The binder covers a surface of excinuclease ABC subunit C from Flavobacteriales in which strands bearing isoleucine, valine and tyrosine side chains are flanked by helices and loops that mix hydrophobic and polar residues. The target sequence may represent a single domain of the protein, and the binder is a nanobody (VHH). All structures and binding effects described here are computed, and none comes from experiment.

Target sequence: MCYCYILYSKSLNKYYIGHSCENLQERLRRHLSAHNGFTSKVKDWIIVYTEKFCSKAQAYKREREIKAWKSKLKIQKLISEKNRIEHPDL

Starting nanobody: QVQLQESGGGLVQAGGSLRLSCAASGRTFHIINMGWFRQAPGTEREFVAAIFGILGLPYYADSVKGRFTISIDKAKNTVYLQMNSLKPEDTAVYYCAAFAVDLGQSPQFYWGQGTQVTVSS

This is the structural model for those sequences.
Amino acid sequence: MCYCYILYSKSLNKYYIGHSCENLQERLRRHLSAHNGFTSKVKDWIIVYTEKFCSKAQAYKREREIKAWKSKLKIQKLISEKNRIEHPDL
Amino acid sequence: QVQLQESGGGLVQAGGSLRLSCAASGRTFHIINMGWFRQAPGTEREFVAAIFGILGLPYYADSVKGRFTISIDKAKNTVYLQMNSLKPEDTAVYYCAAFAVDLGQSPQFYWGQGTQVTVSS
């Protein structure tokens, strides 16, 4: 099982888009604890979006699609529409 | 508008446990993430644990993994932080946070007032 995911940092006001086929909780923990890389700059990253895929290739393709938008507004719309349609408050 | 009310802080000896609670009220259906940050004197507020609501997915900072457990009671719009095996370095003000995204708007963070956790050696 693979995911395309989006993290947000309020202190940087930036999104990070990634993919993973491993346990997502452990992947996020490593992002928050990493010594190098983009997400290691601050400790306030939170997950704001996930999308499930059958393969790594599909998850990576989705990551590239979202990155290619180069648009915070489109990312915000994606996040809000997915949450509105799929549920959830708490 | 989301309001957060924390409770459960206090003084405890090293090795002890505490359970924090945070109840959310107001426009809670836009919340996509709830969790806890903490701040010790002279430091920046740092991430502790959160739940991503779509998957009910808990995730933790490295410093608390295996010792703290975050959980949610959706019926009460309440998130809990069970803190076990507490250490003096866990001493901080713990803030509940909610992350909400409304259609077409920038992300909004909401913060509680904070609850003091003090772990004595």

Residues are numbered sequentially along each chain, without an antibody numbering scheme. Each candidate is made from, and compared with, the working design, meaning the best nanobody up to that point.

## Candidate 1: I32T

I32T, in CDR1, is predicted to be harmless but brings no gain. Threonine keeps the branched shape of isoleucine while adding a hydroxyl. Neither this candidate nor the starting nanobody can be placed reliably on the target, so there are no contacts to compare, and the start remains the working design.

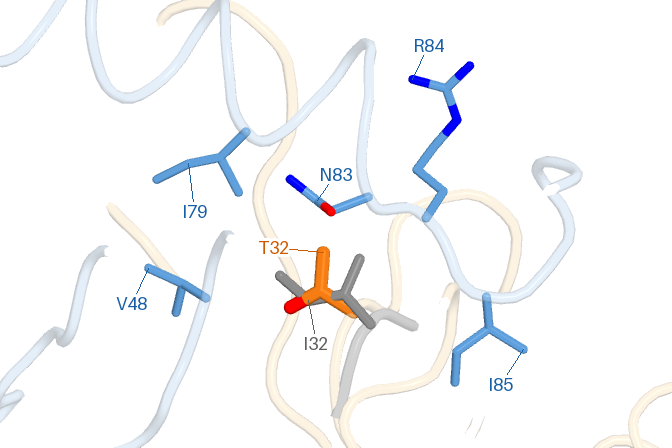
I32T, with the old side chain in gray, the new one in orange, and target residues including Val48, Ile79 and Asn83 in blue. Dashes in these pictures mark polar contacts in a single prediction; some don't hold up in repeat predictions, and the text doesn't count them.

## Candidate 2: V101G

With V101G in CDR3, predicted affinity is essentially unchanged. Glycine removes a small hydrophobic side chain and allows more backbone freedom, but the binding mode stays uncertain and the change is dropped.

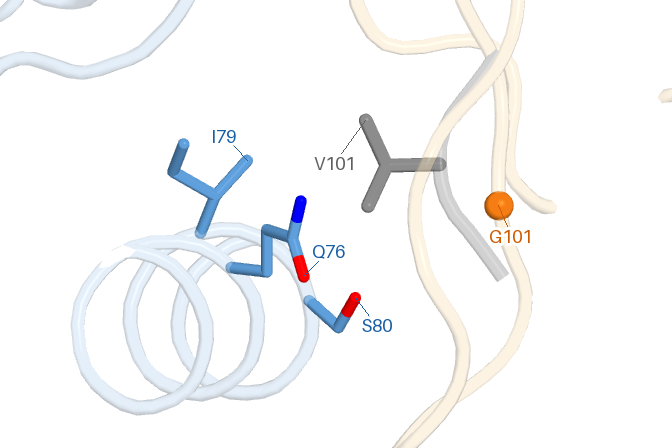
V101G, shown with target Gln76, Ile79 and Ser80.

## Candidate 3: F29Y

F29Y adds a hydroxyl to an aromatic ring in CDR1 and is predicted to be neutral. No dependable interface emerges with either ring, so the binder keeps Phe29.

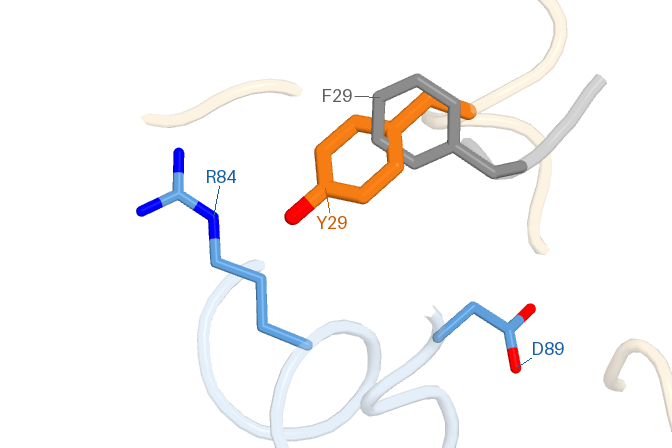
F29Y, shown with target Arg84 and Asp89.

## Candidate 4: I32P, D102G, S106P, F109Y

Combining I32P in CDR1 with D102G, S106P and F109Y in CDR3 gives a poorer predicted binder. Two prolines and a glycine could reshape the loops, but without a trustworthy placement before or after, contacts cannot explain the decline. None of the changes is kept.

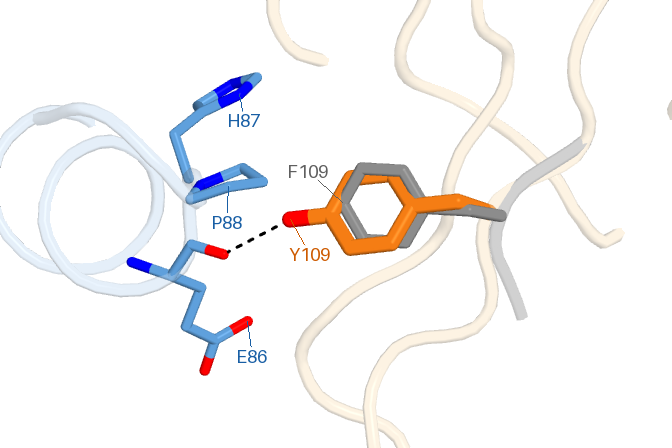
F109Y with target Glu86, His87 and Pro88, the old binder overlaid on the new pose.

## Candidate 5: F29H

F29H leaves predicted affinity about where it was. Histidine is smaller and more polar than phenylalanine, yet, like tyrosine at this CDR1 position, it leaves the binding mode unresolved. The starting sequence stands.

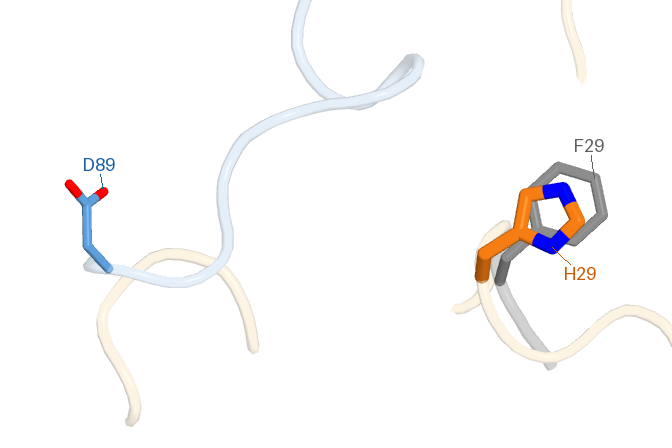
F29H, shown with target Asp89.

## Candidate 6: Y59E

Y59E, in CDR2, is predicted to be harmful and is discarded. It trades a broad aromatic surface for a carboxylate, which is costly to bury, although neither version sits definitely enough on the target to confirm that explanation.

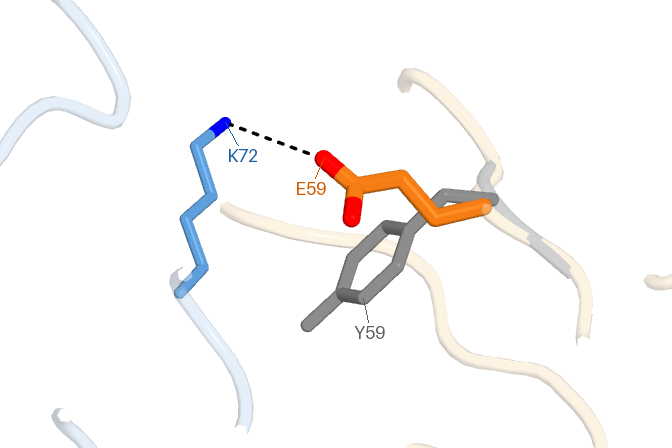
Y59E with target Lys72, the old binder overlaid on the new pose.

## Candidate 7: F52Y

Predicted affinity is higher with F52Y in CDR2. The previously unplaced nanobody now adopts a well-defined position, with its Tyr52 lying along target strand residues Ile47, Val48, Tyr49 and Thr50 and hydrogen bonding to both the backbone and side chain of Thr50. Since the only addition is a hydroxyl, these bonds plausibly fix the ring against the strand. This becomes the working design.

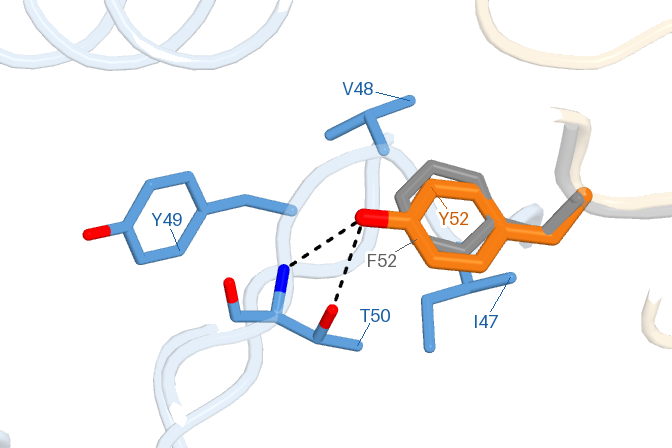
F52Y, shown with target Ile47, Val48, Tyr49 and Thr50.

## Candidate 8: L57G, F99I

L57G in CDR2 and F99I in CDR3 together make a much poorer predicted binder. In the working design, binder Leu57 rests against target Leu24 and Gln25, and binder Phe99 covers target Tyr8, Ile46 and Val48. With one side chain removed and the other made smaller, the defined binding mode disappears. Either change could be responsible, and neither is retained.

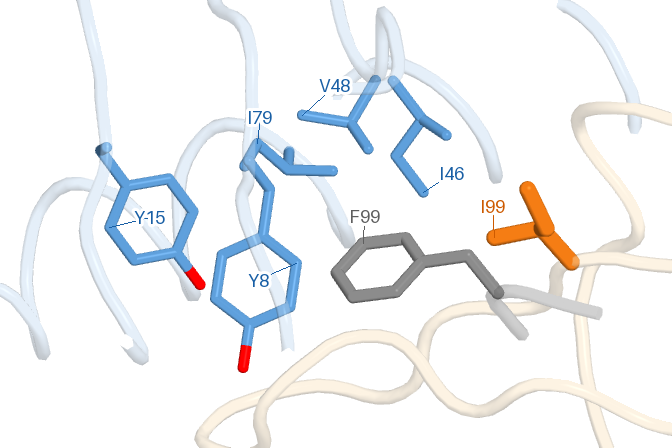
F99I, shown with target Tyr8, Tyr15, Ile46, Val48 and Ile79.

## Candidate 9: F99L

F99L alone is predicted to be very harmful. Leucine is still hydrophobic, but once it replaces the ring on target Tyr8, Ile46 and Val48, the nanobody is no longer reliably positioned. This patch appears to need the size or flat face of phenylalanine, which would also fit the isoleucine result. The binder retains Phe99.

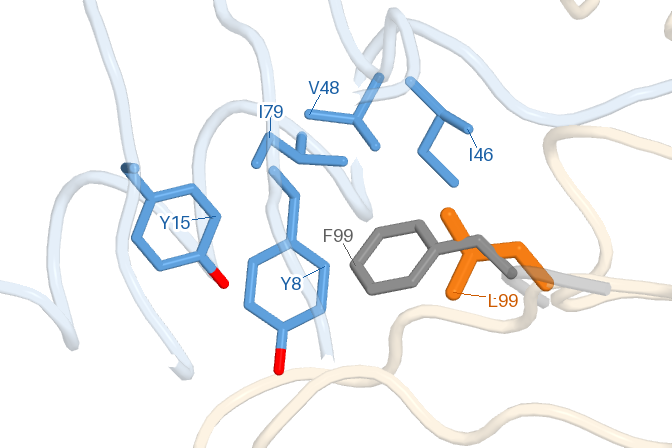
F99L, shown with target Tyr8, Tyr15, Ile46, Val48 and Ile79.

## Candidate 10: G53L, L57K, Y59F, F109D

With G53L, L57K and Y59F in CDR2 and F109D in CDR3, predicted affinity is far lower. Beforehand, binder Gly53 has no consistent partner, while Leu57 meets target Leu24 and Gln25. Binder Tyr59 lies against target Leu28, Leu32 and Ile47 and hydrogen bonds to the Ile47 backbone, and binder Phe109 contacts target Tyr8, Lys10 and Ile46. Afterward, no clear interface remains. Placing charges at two packing positions and deleting the tyrosine hydroxyl are plausible but inseparable causes, and the set is rejected.

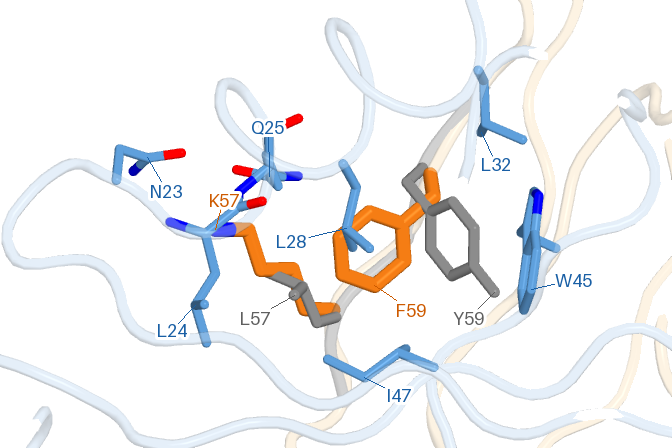
Y59F and L57K overlaid on the earlier pose, with target residues including Leu24, Gln25, Leu28, Leu32 and Ile47.

## Candidate 11: T28G

T28G, in CDR1, is predicted to be helpful. Neither residue engages the target steadily, and contacts are lost between binder Ile32 and target Asn83 and between binder Ile54 and target His87. The contacts therefore do not explain the gain, though glycine may ease the loop's conformation. The change joins F52Y in the working design.

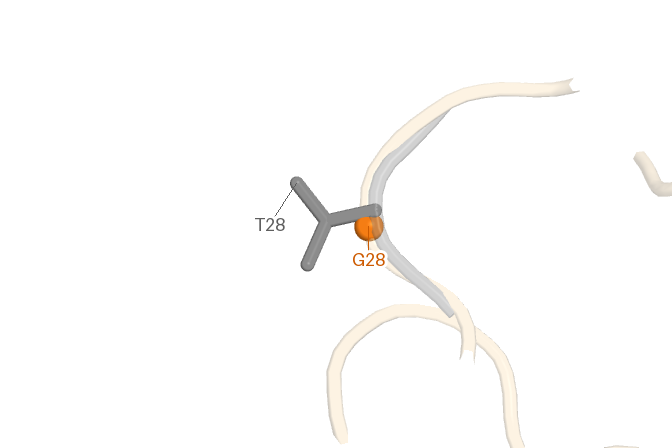
T28G, with no target residue near enough to be drawn.

## Candidate 12: I32Q, N33I, L55S

The candidate carrying I32Q and N33I in CDR1 and L55S in CDR2 is a far poorer predicted binder. All three original residues touch the same target strand: binder Ile32 at Val48, binder Leu55 at Thr50, and binder Asn33 at Ile46, with a hydrogen bond to the target's Ile47 backbone. The candidate has no settled placement, perhaps because two hydrophobic contacts turn polar while an isoleucine side chain cannot hydrogen bond. The working design is unchanged.

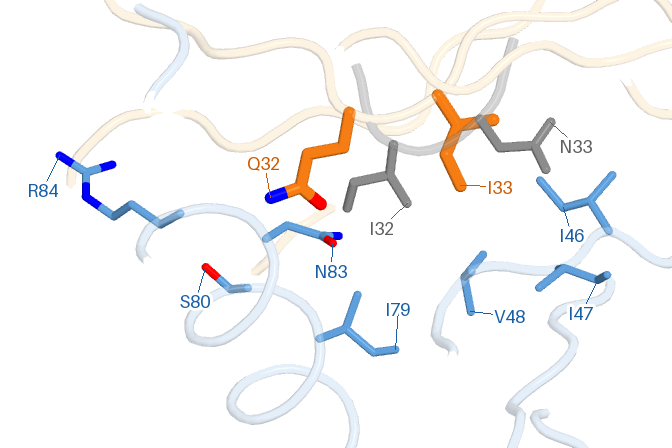
I32Q and N33I, shown with target residues including Ile46, Ile47 and Val48.

## Candidate 13: L57V, P58A, F99G

L57V and P58A in CDR2, together with F99G in CDR3, lower predicted affinity sharply and are not kept. Binder Leu57 previously touches target Leu24 and Gln25, and the backbone of binder Pro58 hydrogen bonds to that glutamine. The new complex is too uncertain to assign contacts. Stripping the Phe99 ring from target Tyr8, Ile46 and Val48 may be sufficient cause, given F99L, but the other changes could contribute.

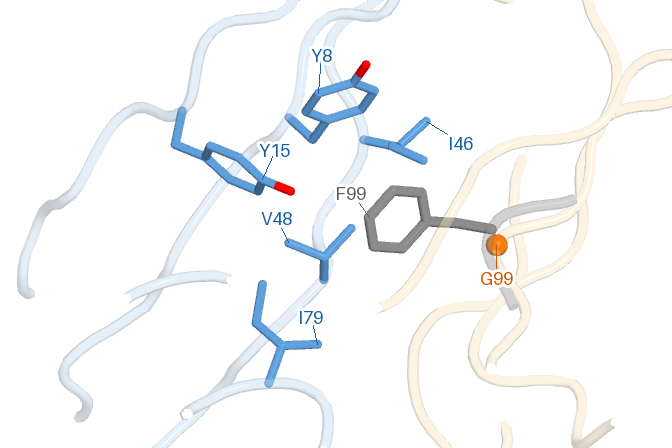
F99G overlaid on the earlier pose, with target residues including Tyr8, Ile46 and Val48.

## Candidate 14: N33S, V101R, P107L

N33S in CDR1, with V101R and P107L in CDR3, yields a better predicted binder. Binder Ser33 preserves the hydrogen bond to the target's Ile47 backbone but gives up contact with Ile46. Where valine reaches only target Ser80, binder Arg101 also extends along Asn83 and Arg84 and hydrogen bonds to Asn83. Binder Leu107 adds target Ser80 to the proline's partners, Gln76 and Ile79.

Elsewhere, binder Ile32, Ile54 and Tyr59 gain contact with target Asn83, His87 and Gln25, respectively, while binder His30 leaves target Asn83 and Leu90, and binder Leu55 leaves target Thr50. Fuller coverage of the helix around target Ser80 may explain the benefit, though no change is isolated. All three are carried forward.

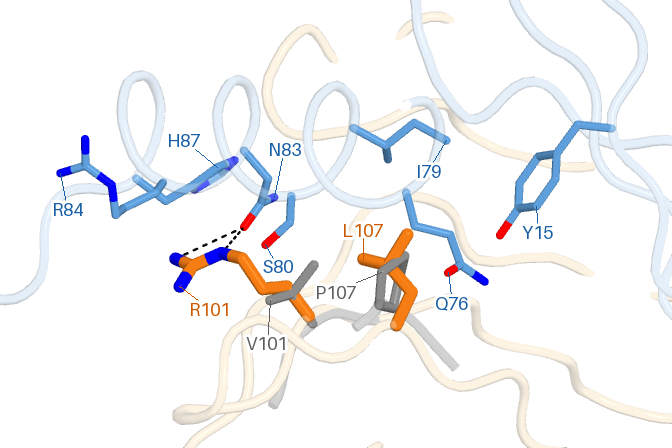
V101R and P107L, shown with target residues including Gln76, Ile79, Ser80, Asn83 and Arg84.

## Candidate 15: L107F

L107F, in CDR3, is predicted to be strongly harmful. Phenylalanine still touches target Ile79 and Ser80, but packing against Gln76 gives way to a hydrogen bond from the binder backbone. Binder His30 gains a hydrogen bond to target Asn83, and binder Ile32 and Ser33 pick up target Ile79 and Ile46, respectively. However, framework Phe37 and Phe47 lose target Ile46, and binder Leu57 loses target Leu24. The bulkier ring may shift the nanobody away from these hydrophobic contacts, and leucine is retained.

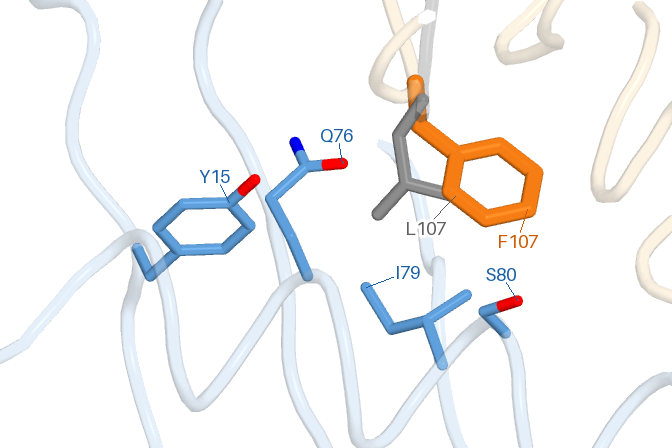
L107F, shown with target Tyr15, Gln76, Ile79 and Ser80.

## Candidate 16: I54E, Q105G

Pairing I54E in CDR2 with Q105G in CDR3 raises predicted affinity. Binder position 54 exchanges contact with target His87 for a salt bridge to Lys82 and a hydrogen bond to Thr50. Binder Gly105 keeps a backbone hydrogen bond to target Ser80, although the glutamine's side-chain bond is gone.

Binder His30 moves from target His87 to touch and hydrogen bond with Asn83, and binder Leu55 reaches target Tyr3. Relative to the working design, framework Phe37 loses target Ile46, and framework Phe47 loses a backbone bond to target Lys43. The new charge pair is a plausible but unproven source of the gain. Both changes are adopted.

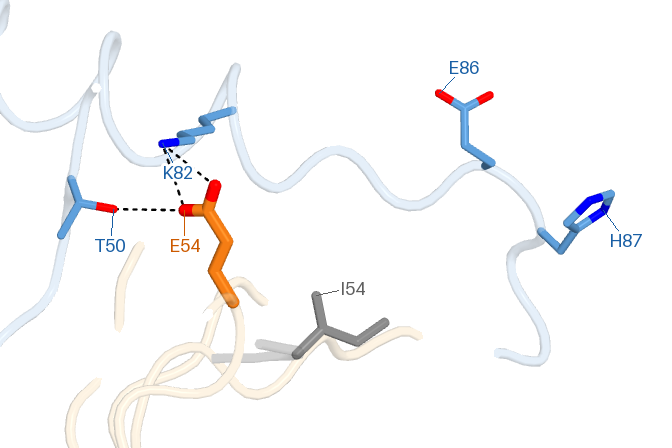
I54E, shown with target Thr50, Lys82, Glu86 and His87.

## Candidate 17: Y52S

Y52S, in CDR2, makes a much poorer predicted binder. Serine touches only target Ile47, forfeiting Val48, Tyr49 and Thr50 along with the hydrogen bonds to Thr50, and binder Leu55 loses target Tyr3. Taken with the phenylalanine result, this suggests that the position needs both a hydroxyl and a ring to carry it along the strand. The binder keeps Tyr52.

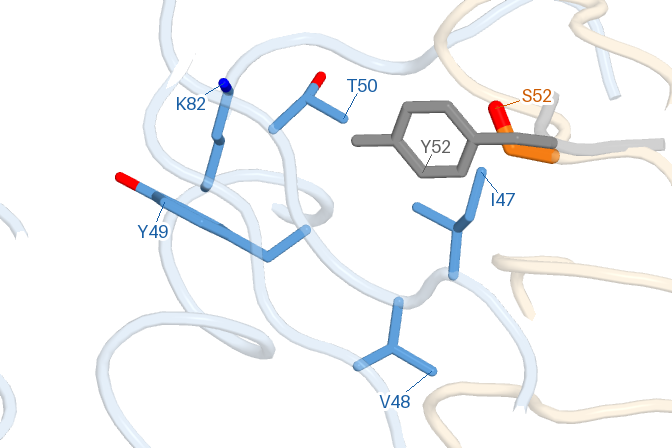
Y52S, shown with target Ile47, Val48, Tyr49, Thr50 and Lys82.

## Candidate 18: H30K, G53A, D102L, Q108E

H30K in CDR1, G53A in CDR2, and D102L and Q108E in CDR3 are jointly predicted to be helpful. Binder Lys30 stays against target Asn83 without the histidine's hydrogen bond. Binder position 102 only grazes target Ile85 with either side chain, and positions 53 and 108 have no lasting partner before or after. Binder Glu54 also loses its hydrogen bond to target Thr50. These contacts do not account for the improvement. All four changes are kept.

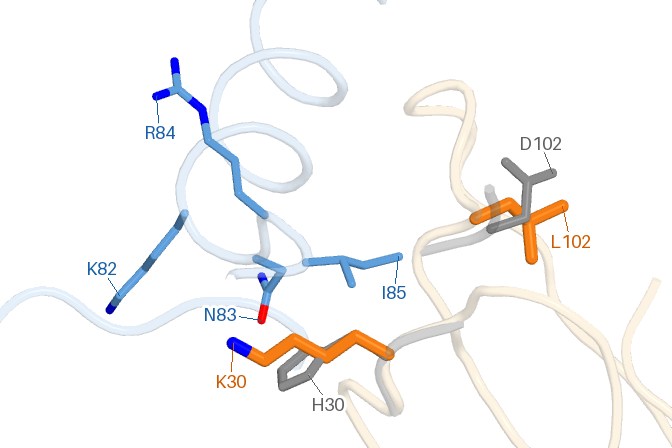
H30K and D102L, shown with target Lys82, Asn83, Arg84 and Ile85.

## The resulting design and the target's preferences

Candidate 18 is the best design overall and a far better predicted binder than the start, with a well-defined modelled interface. It carries T28G, H30K, N33S, F52Y, G53A, I54E, V101R, D102L, Q105G, P107L and Q108E.

Final nanobody: QVQLQESGGGLVQAGGSLRLSCAASGRGFKIISMGWFRQAPGTEREFVAAIYAELGLPYYADSVKGRFTISIDKAKNTVYLQMNSLKPEDTAVYYCAAFARLLGGSLEFYWGQGTQVTVSS

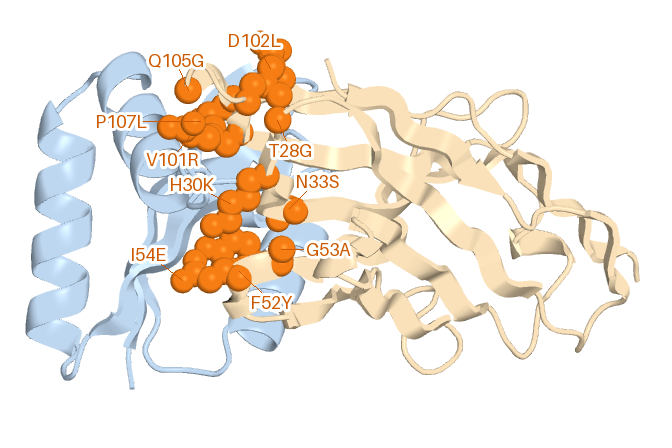
The final complex, with the target in pale blue, the binder in pale orange, and side chains that differ from the start as orange spheres.

The predictions favor aromatic side chains over the target's strands. The clearest cases are binder Tyr52, which spans target Ile47 to Thr50 and hydrogen bonds to Thr50, and binder Phe99, which covers target Tyr8, Ile46 and Val48. Binder Tyr59 and Phe109 extend this aromatic surface, Ile32, Leu55 and Leu57 add hydrophobic packing, and Ser33 and Tyr59 offer hydrogen bonds to the backbone of target Ile47.

On the helix from target Gln76 to Asn83, the predictions favor leucine at binder position 107 and, on the evidence of combined changes, a long polar Arg101 and an acidic Glu54 opposite target Lys82. The framework also takes part, with binder Phe37, Phe47 and Asp62 meeting target Asp44, Leu32 and Arg29, respectively.

The predictions disfavor removing the ring or hydroxyl at binder position 52, replacing the ring at 99 with a smaller side chain, and enlarging 107 to phenylalanine. Less directly, they argue against charged or small polar residues at the binder's hydrophobic packing positions.